A nanobody against a bacterial MaoC-like domain-containing protein

Target sequence: MSLNASDLKEGTTHSARLVEDLKRTQIVQYAGSSGDYNPIHTDELFATQAAGYPGVFAHGMLTMGMTGKMLTDYVGDGRLTKFGVRFTNQVWPGDDLDSTATFENMEDVDGETLANFEVTTINQDGAVVLKGYAQARVD

Starting nanobody sequence: QVQLVESGGGLVRTGGSLRLSCAASGSDFSDSDMKWYRQAPGLQREWIATIISKYTIFYASSVEGRFTGSRENEETVYLYLNNLEPEDTAVYYCEVPVDETFKSYWGQGTQVTVSS

Here is the predicted structure of the unmutated complex.
């Protein structure tokens, strides 16, 4: 369950559907597991009346977590050495998310071969919600 | 000042092909997600493709397999329209978000008309 350097060449991508019709209960589950009970994610009245949003929305870290699962499924458990992102749009209940990792290059560091990837996650309207990079040890 | 200019539209028969171009200027677009949309008369604007880079391109399911995006450089993207049908008749727009403002810039559009 690991990615081989021979599988990676210019233009190699890996894509996955992360979620369809994101549920409010998934956001609640993440709030519980993470301890992040910020009311903009958990309290519809606060989000709409106090904060001025159309409703509650997903934690950025939930989106990063789902993207990270795609990455670890692709590169193998324990292989991801770097993963960094910017959150570029809110993710709302009802959203579908798709993510793509694009191979950039390889480097040798301390006797290990590390593959570098560009990572992008979009919603059903083509809006980028997460953009970043990943690095993984490959065989 | 950011400007986007689409071109390449025209009249084509069912089954035909066209290449649309979008040229951007007035900013640094090296990190920009350049997107294609279309709008038919009386309908809402429809997302078609988001072109991140040479190899990272997302497509709407309605056009996947028939339309292909590409990015020549930071300022120029293309949309190859293949196996066109009358339902593809629309004005096609490109759009780019501007960095820290989260505002989008749009081109004037280019008309694609597919005759039966």
């Amino acid at each position: 369950m690991s990615l081989n350097a021979s599988d990676l060449k210019e233009g190699t991508t890996h894509s996955a559907r992360l979620v369809e019709d994101l549920k409010r209960t998934q956001i609640v589950q993440y709030a519980g597991s993470s301890g992040d009970y910020n009311p903009i994610h958990t309290d519809e009245l606060f989000a709409t009346q106090a904060a001025g949003y159309p409703g509650v929305f997903a934690h950025g870290m939930l989106t990063m977590g789902m993207t990270g699962k795609m990455l670890t499924d692709y590169v193998g458990d324990g292989r991801l050495t770097k993963f960094g992102v910017r959150f570029t749009n809110q993710v709302w209940p009802g959203d579908d998310l798709d993510s793509t990792a694009t191979f950039e290059n390889m480097e040798d560091v301390d006797g290990e071969t590390l593959a570098n990837f560009e990572v992008t996650t979009i919603n059903q309207d083509g809006a980028v919600v997460l953009k970043g990079y990943a690095q993984a040890r490959v065989d | 000042q950011v400007q986007l200019v689409e071109s390449g539209g025209g009249l084509v028969r069912t089954g035909g092909s066209l290449r649309l171009s979008c040229a951007a200027s007035g900013s640094d677009f090296s990190d920009s997600d350049m997107k294609w949309y279309r709008q038919a008369p009386g309908l809402q604007r429809e997302w078609i493709a988001t072109i991140i880079s040479k190899y990272t391109i997302f497509y709407a399911s309605s056009v996947e397999g028939r339309f292909t995006g590409s990015r020549e450089n930071e300022e120029t993207v293309y949309l190859y329209l293949n196996n066109l049908e009358p339902e593809d008749t629309a004005v096609y727009y490109c759009e780019v978000p501007v960095d820290e403002t989260f505002k989008s810039y749009w081109g004037q559009g280019t008309q694609v008309t597919v005759s039966s």

The site lay across the target's strands, around T100, T102, E118, T120, I122 and K131, and took in the loops at E10–G11 and Q124–V128. In the starting design, the binder's CDR2 lay over the strands and reached E10, CDR1 met V128 and K131, and framework residue W47 rested against I122, D125 and G126. Residues are numbered sequentially along each chain, without an antibody numbering scheme. All structures and binding outcomes here were computed, not measured.

The first step, F58M in CDR2, ranked far worse than the start. The binder's F58 had laid its ring across the target's T100, T120 and I122, whereas the methionine variant could not be placed reliably on the target. Methionine is hydrophobic too, but its flexible chain is probably a poor substitute for a broad, rigid ring.

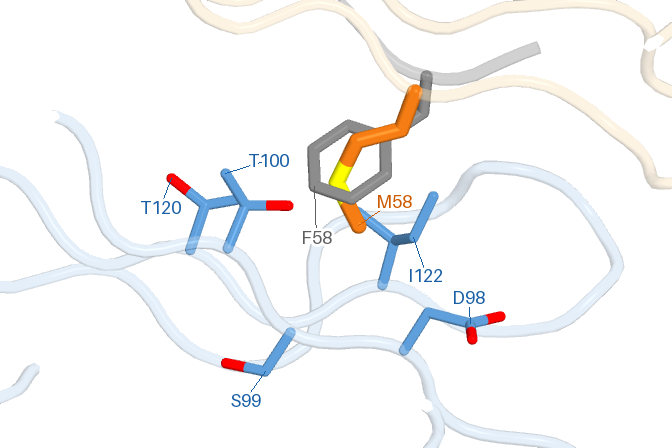
F58M near the target's T100, T120 and I122, with the old side chain in gray, the new one in orange and target residues in blue. Dashes in these pictures mark polar contacts in a single prediction; only those that persist from model to model count as bonds in the text.

F58S was predicted to diminish binding greatly and gave no trustworthy model of the complex. A small, polar serine would presumably leave bare the threonine methyl groups and the isoleucine that F58 had covered.

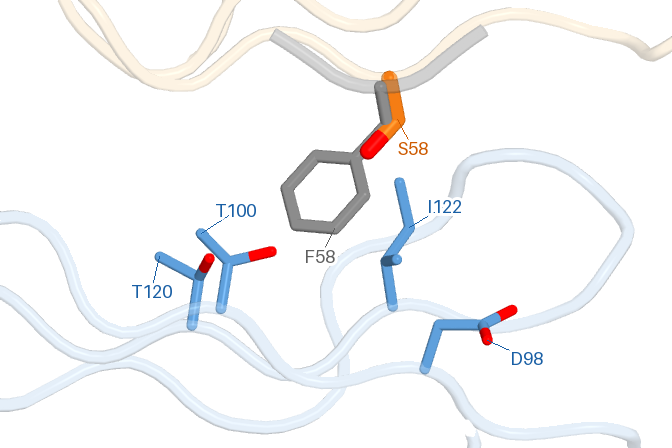
F58S beside the target's D98, T100, T120 and I122.

In CDR1, D33L ranked far worse. The binder's D33 had touched the target's V128 and formed a salt bridge with K131, and with leucine the binding position became uncertain. Leucine might suit a valine neighbor, but it offers nothing to a lysine's charge, which may be the more important interaction.

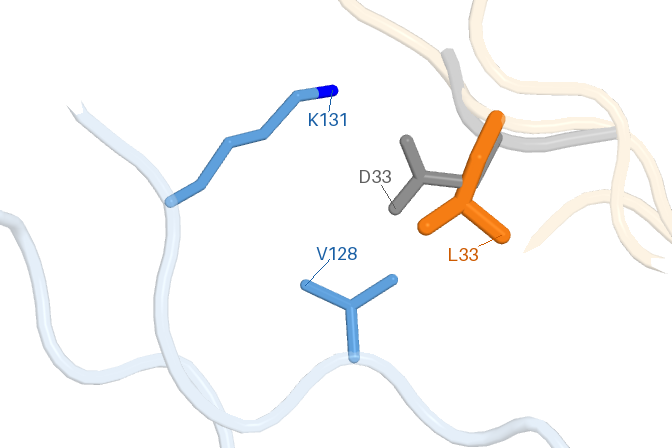
D33L, laid onto the earlier design's pose, with the target's V128 and K131.

I52V, in CDR2, was predicted to boost binding and became the best design so far. Isoleucine had rested against the target's T120, while valine only grazed E118, T120, V128 and K131. Elsewhere, the binder's S53 gained a hydrogen bond to E118, and its D31 gained salt bridges with R86 and K131. Removing a methyl group may have let the neighboring polar groups settle closer.

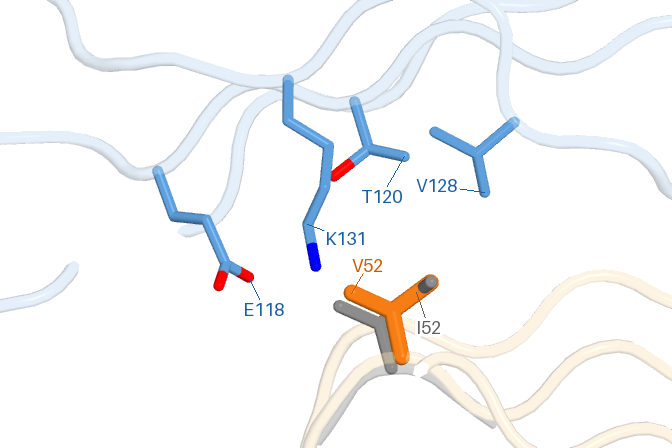
I52V among the target's E118, T120, V128 and K131.

With I52V carried forward, K54H ranked worse. The binder's K54 had formed a salt bridge with the target's E10, but histidine found no lasting partner. The S53 bond to E118 also went, although W47 gained contact with Q124. Being shorter and mostly uncharged, histidine probably could not serve the glutamate as lysine had.

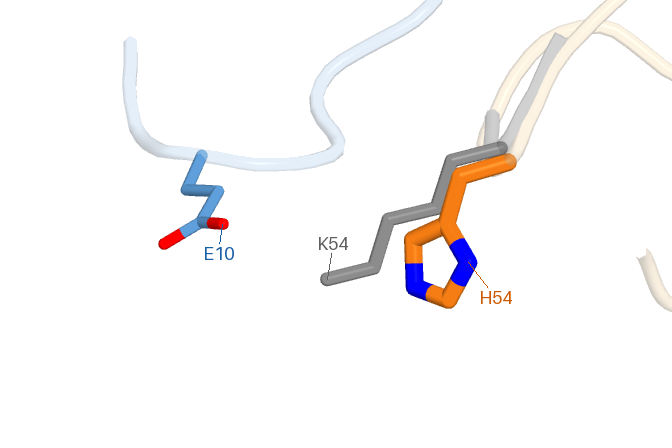
K54H and the target's E10.

The change V52H ranked far below the best design so far. Valine had fitted with only light contact beside the target's T120 and V128, and the histidine variant had no dependable placement. A bulky, polar ring likely crowds a space where even isoleucine had fared less well than valine.

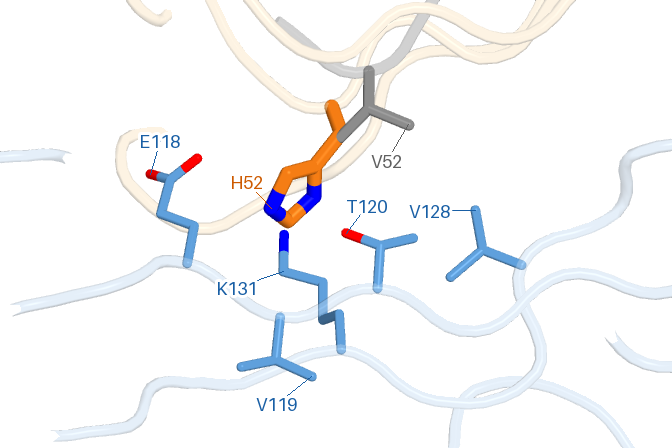
V52H with the target's E118, T120, V128 and K131.

In CDR3, F102I left the ranking about level and was not kept. The binder's F102 had leaned on the target's N89, while isoleucine made no persistent contact, and D33 lost its touch on V128. Neither contact appeared to contribute much.

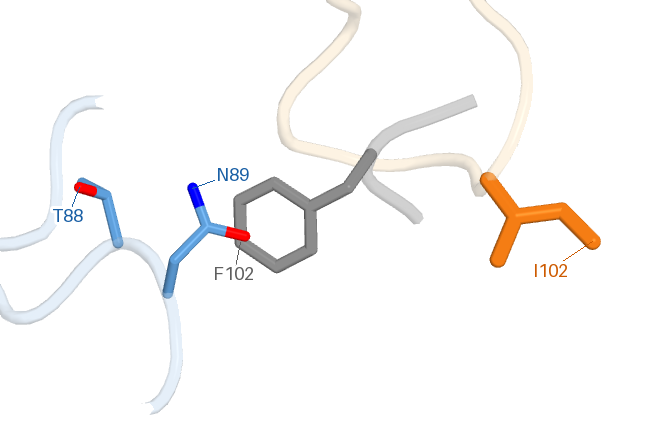
F102I near the target's T88 and N89.

P97Y, also in CDR3, ranked better, making I52V/P97Y the best design so far. Neither proline nor tyrosine made sustained contact with the target. The binder's K35 gained a hydrogen bond to the backbone of the target's G126, while D31 lost its salt bridges to R86 and K131, and D33 lost contact with V128. The contacts do not readily explain the gain, though replacing proline may have altered how CDR3 sat against the rest of the nanobody.

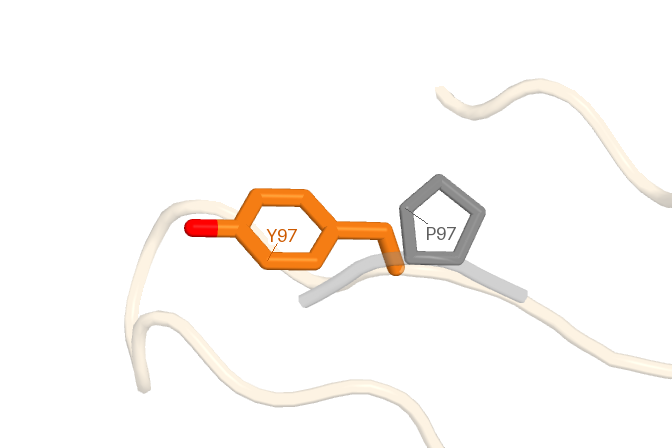
P97Y, with no target residue close enough to be drawn.

On that background, F58L was predicted to diminish binding sharply. Leucine kept contact with the target's I122 but lost T100 and T120. The binder also lost the K35 bond to G126, the K54 salt bridge with E10 and a contact between its T50 and I122. The ring's breadth thus seemed to help seat the whole interface.

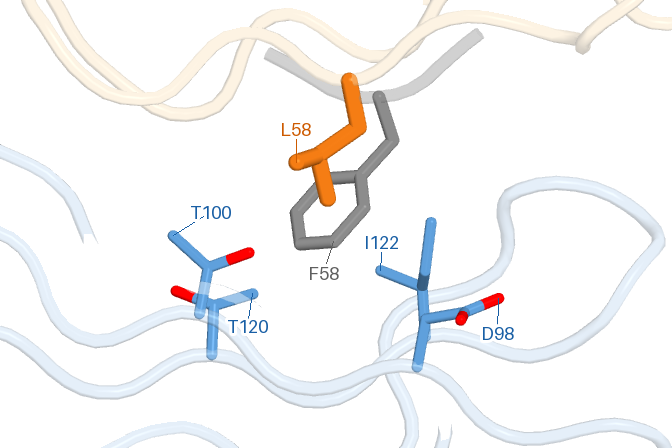
F58L beside the target's T100, T120 and I122.

F58N ranked far worse, and no convincing complex emerged. Asparagine has a flat end, but it is small and polar, and probably could not replace the ring's nonpolar contact with the target's T100, T120 and I122.

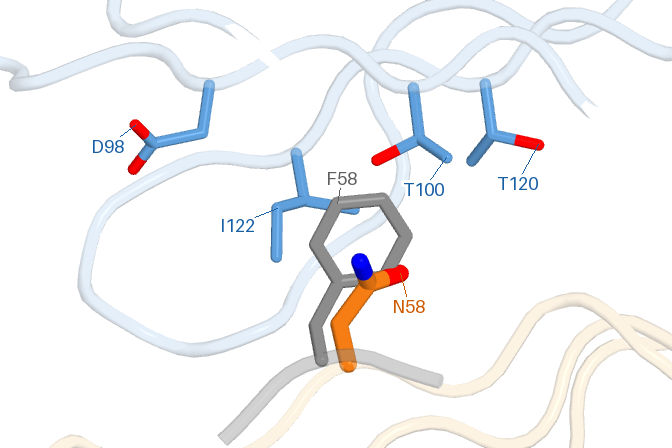
F58N with the target's D98, T100, T120 and I122.

A large drop in predicted binding followed T50I, in CDR2. The binder's T50 had touched the target's I122 and hydrogen-bonded to the backbone of G126. Isoleucine touched both residues but lacked the hydroxyl for that bond, and a new bond from W47 to the Q124 backbone did not compensate. The likely cost was a backbone group covered without its polar partner, perhaps with some crowding.

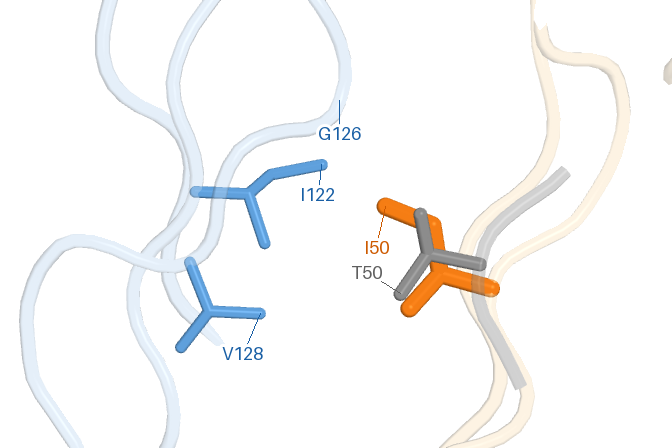
T50I next to the target's I122, G126 and V128.

F58I also ranked far worse. Like leucine, isoleucine reached only the target's I122, and the same K35, T50 and K54 interactions disappeared. The binder gained salt bridges from D31 and D99 to R86 and recovered the D33 contact with V128, but these peripheral gains apparently could not offset the missing ring.

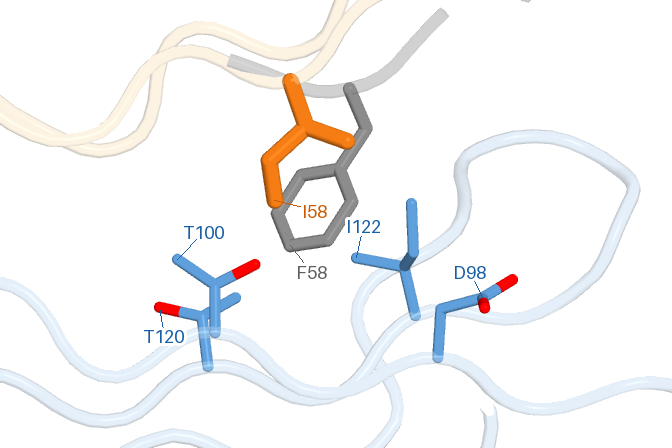
F58I near the target's T100, T120 and I122.

With T56Q, in CDR2, predicted binding was essentially unchanged, and threonine stayed. The binder's T56 had hydrogen-bonded to the target's T102 and E118. Glutamine lay against T100, T102 and E118, bonding to the backbones of T100 and E118 and to the side chains of T102 and T120. D31 also regained its salt bridges, and Y55 touched T102. The richer network brought no advantage, possibly because ordering a long polar side chain has its own cost.

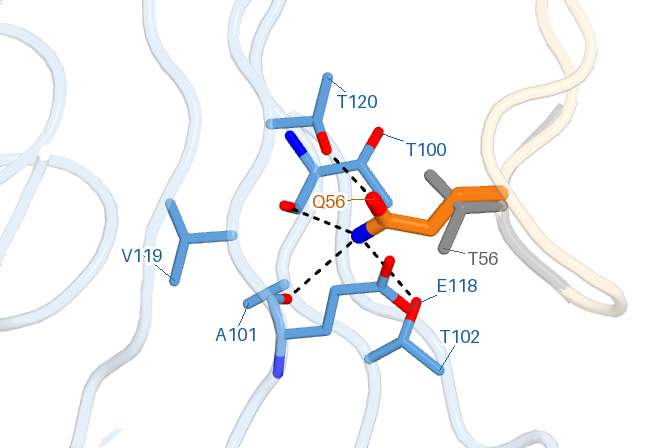
T56Q among the target's T100, T102, E118 and T120.

T56S ranked far worse than the best design so far. Serine kept a hydroxyl, yet it only brushed the target's T102, E118 and T120, without threonine's hydrogen bonds, and the binder's K35 lost its bond to G126. Since glutamine had been tolerated, the position seems to need enough bulk or reach to hold a polar group against the strands.

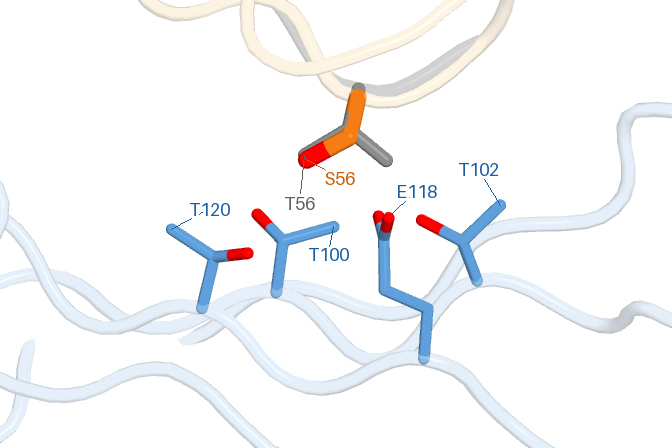
T56S with the target's T100, T102, E118 and T120.

Y55N, in CDR2, was predicted to diminish binding. Tyrosine had rested against the target's E10 and G11 and hydrogen-bonded to E10, while asparagine retained only the G11 contact. The K35 bond to G126 and the T50 contact with I122 were lost as well. Asparagine was probably too short to both cover the loop and reach the glutamate.

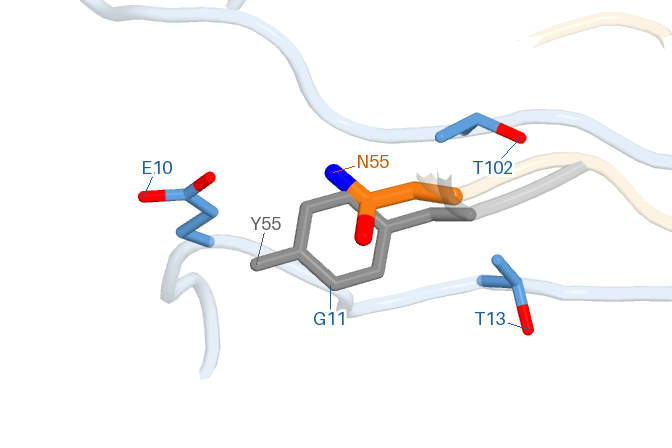
Y55N beside the target's E10, G11, T13 and T102.

The best design overall was I52V/P97Y, which ranked far better than the start and had a confidently predicted interface.

Final nanobody sequence: QVQLVESGGGLVRTGGSLRLSCAASGSDFSDSDMKWYRQAPGLQREWIATIVSKYTIFYASSVEGRFTGSRENEETVYLYLNNLEPEDTAVYYCEVYVDETFKSYWGQGTQVTVSS

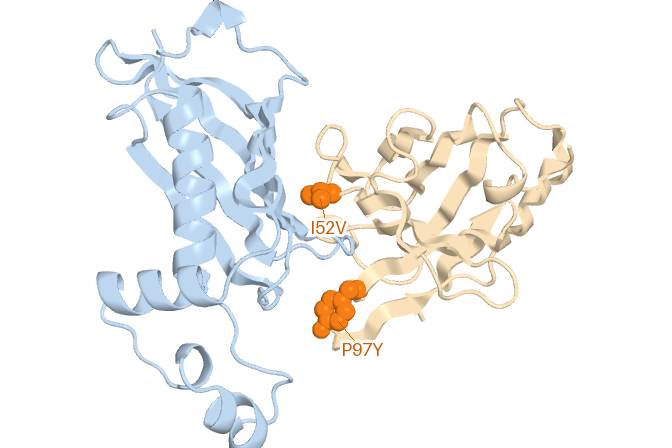
The whole final complex, with the target in pale blue, the binder in pale orange and the changed side chains, V52 and Y97, as orange spheres.

Against this target, the predictions favor a binder whose CDR2 carries the interface, with an aromatic ring at position 58 spanning the target's T100, T120 and I122. Every replacement tried for F58, all of them non-aromatic, ranked far worse. Nearby, they favor a small hydrophobic residue at 52, a hydroxyl at 50 for the G126 backbone, and threonine or glutamine at 56 facing T102 and E118. Around the edges, the binder's D33 should complement K131, and its K54 and Y55 should engage E10. W47, K35 and S53 supported the modelled interface but were not themselves varied. Tyrosine was preferred to proline at 97, apparently indirectly, while isoleucine served about as well as phenylalanine at 102.

The predictions argue against bulk at 52, shorter side chains at 54, 55 and 56, and nonpolar replacements at 33 and 50. They also caution against pursuing extra contacts for their own sake, since salt bridges to the target's R86 came and went without tracking the ranking.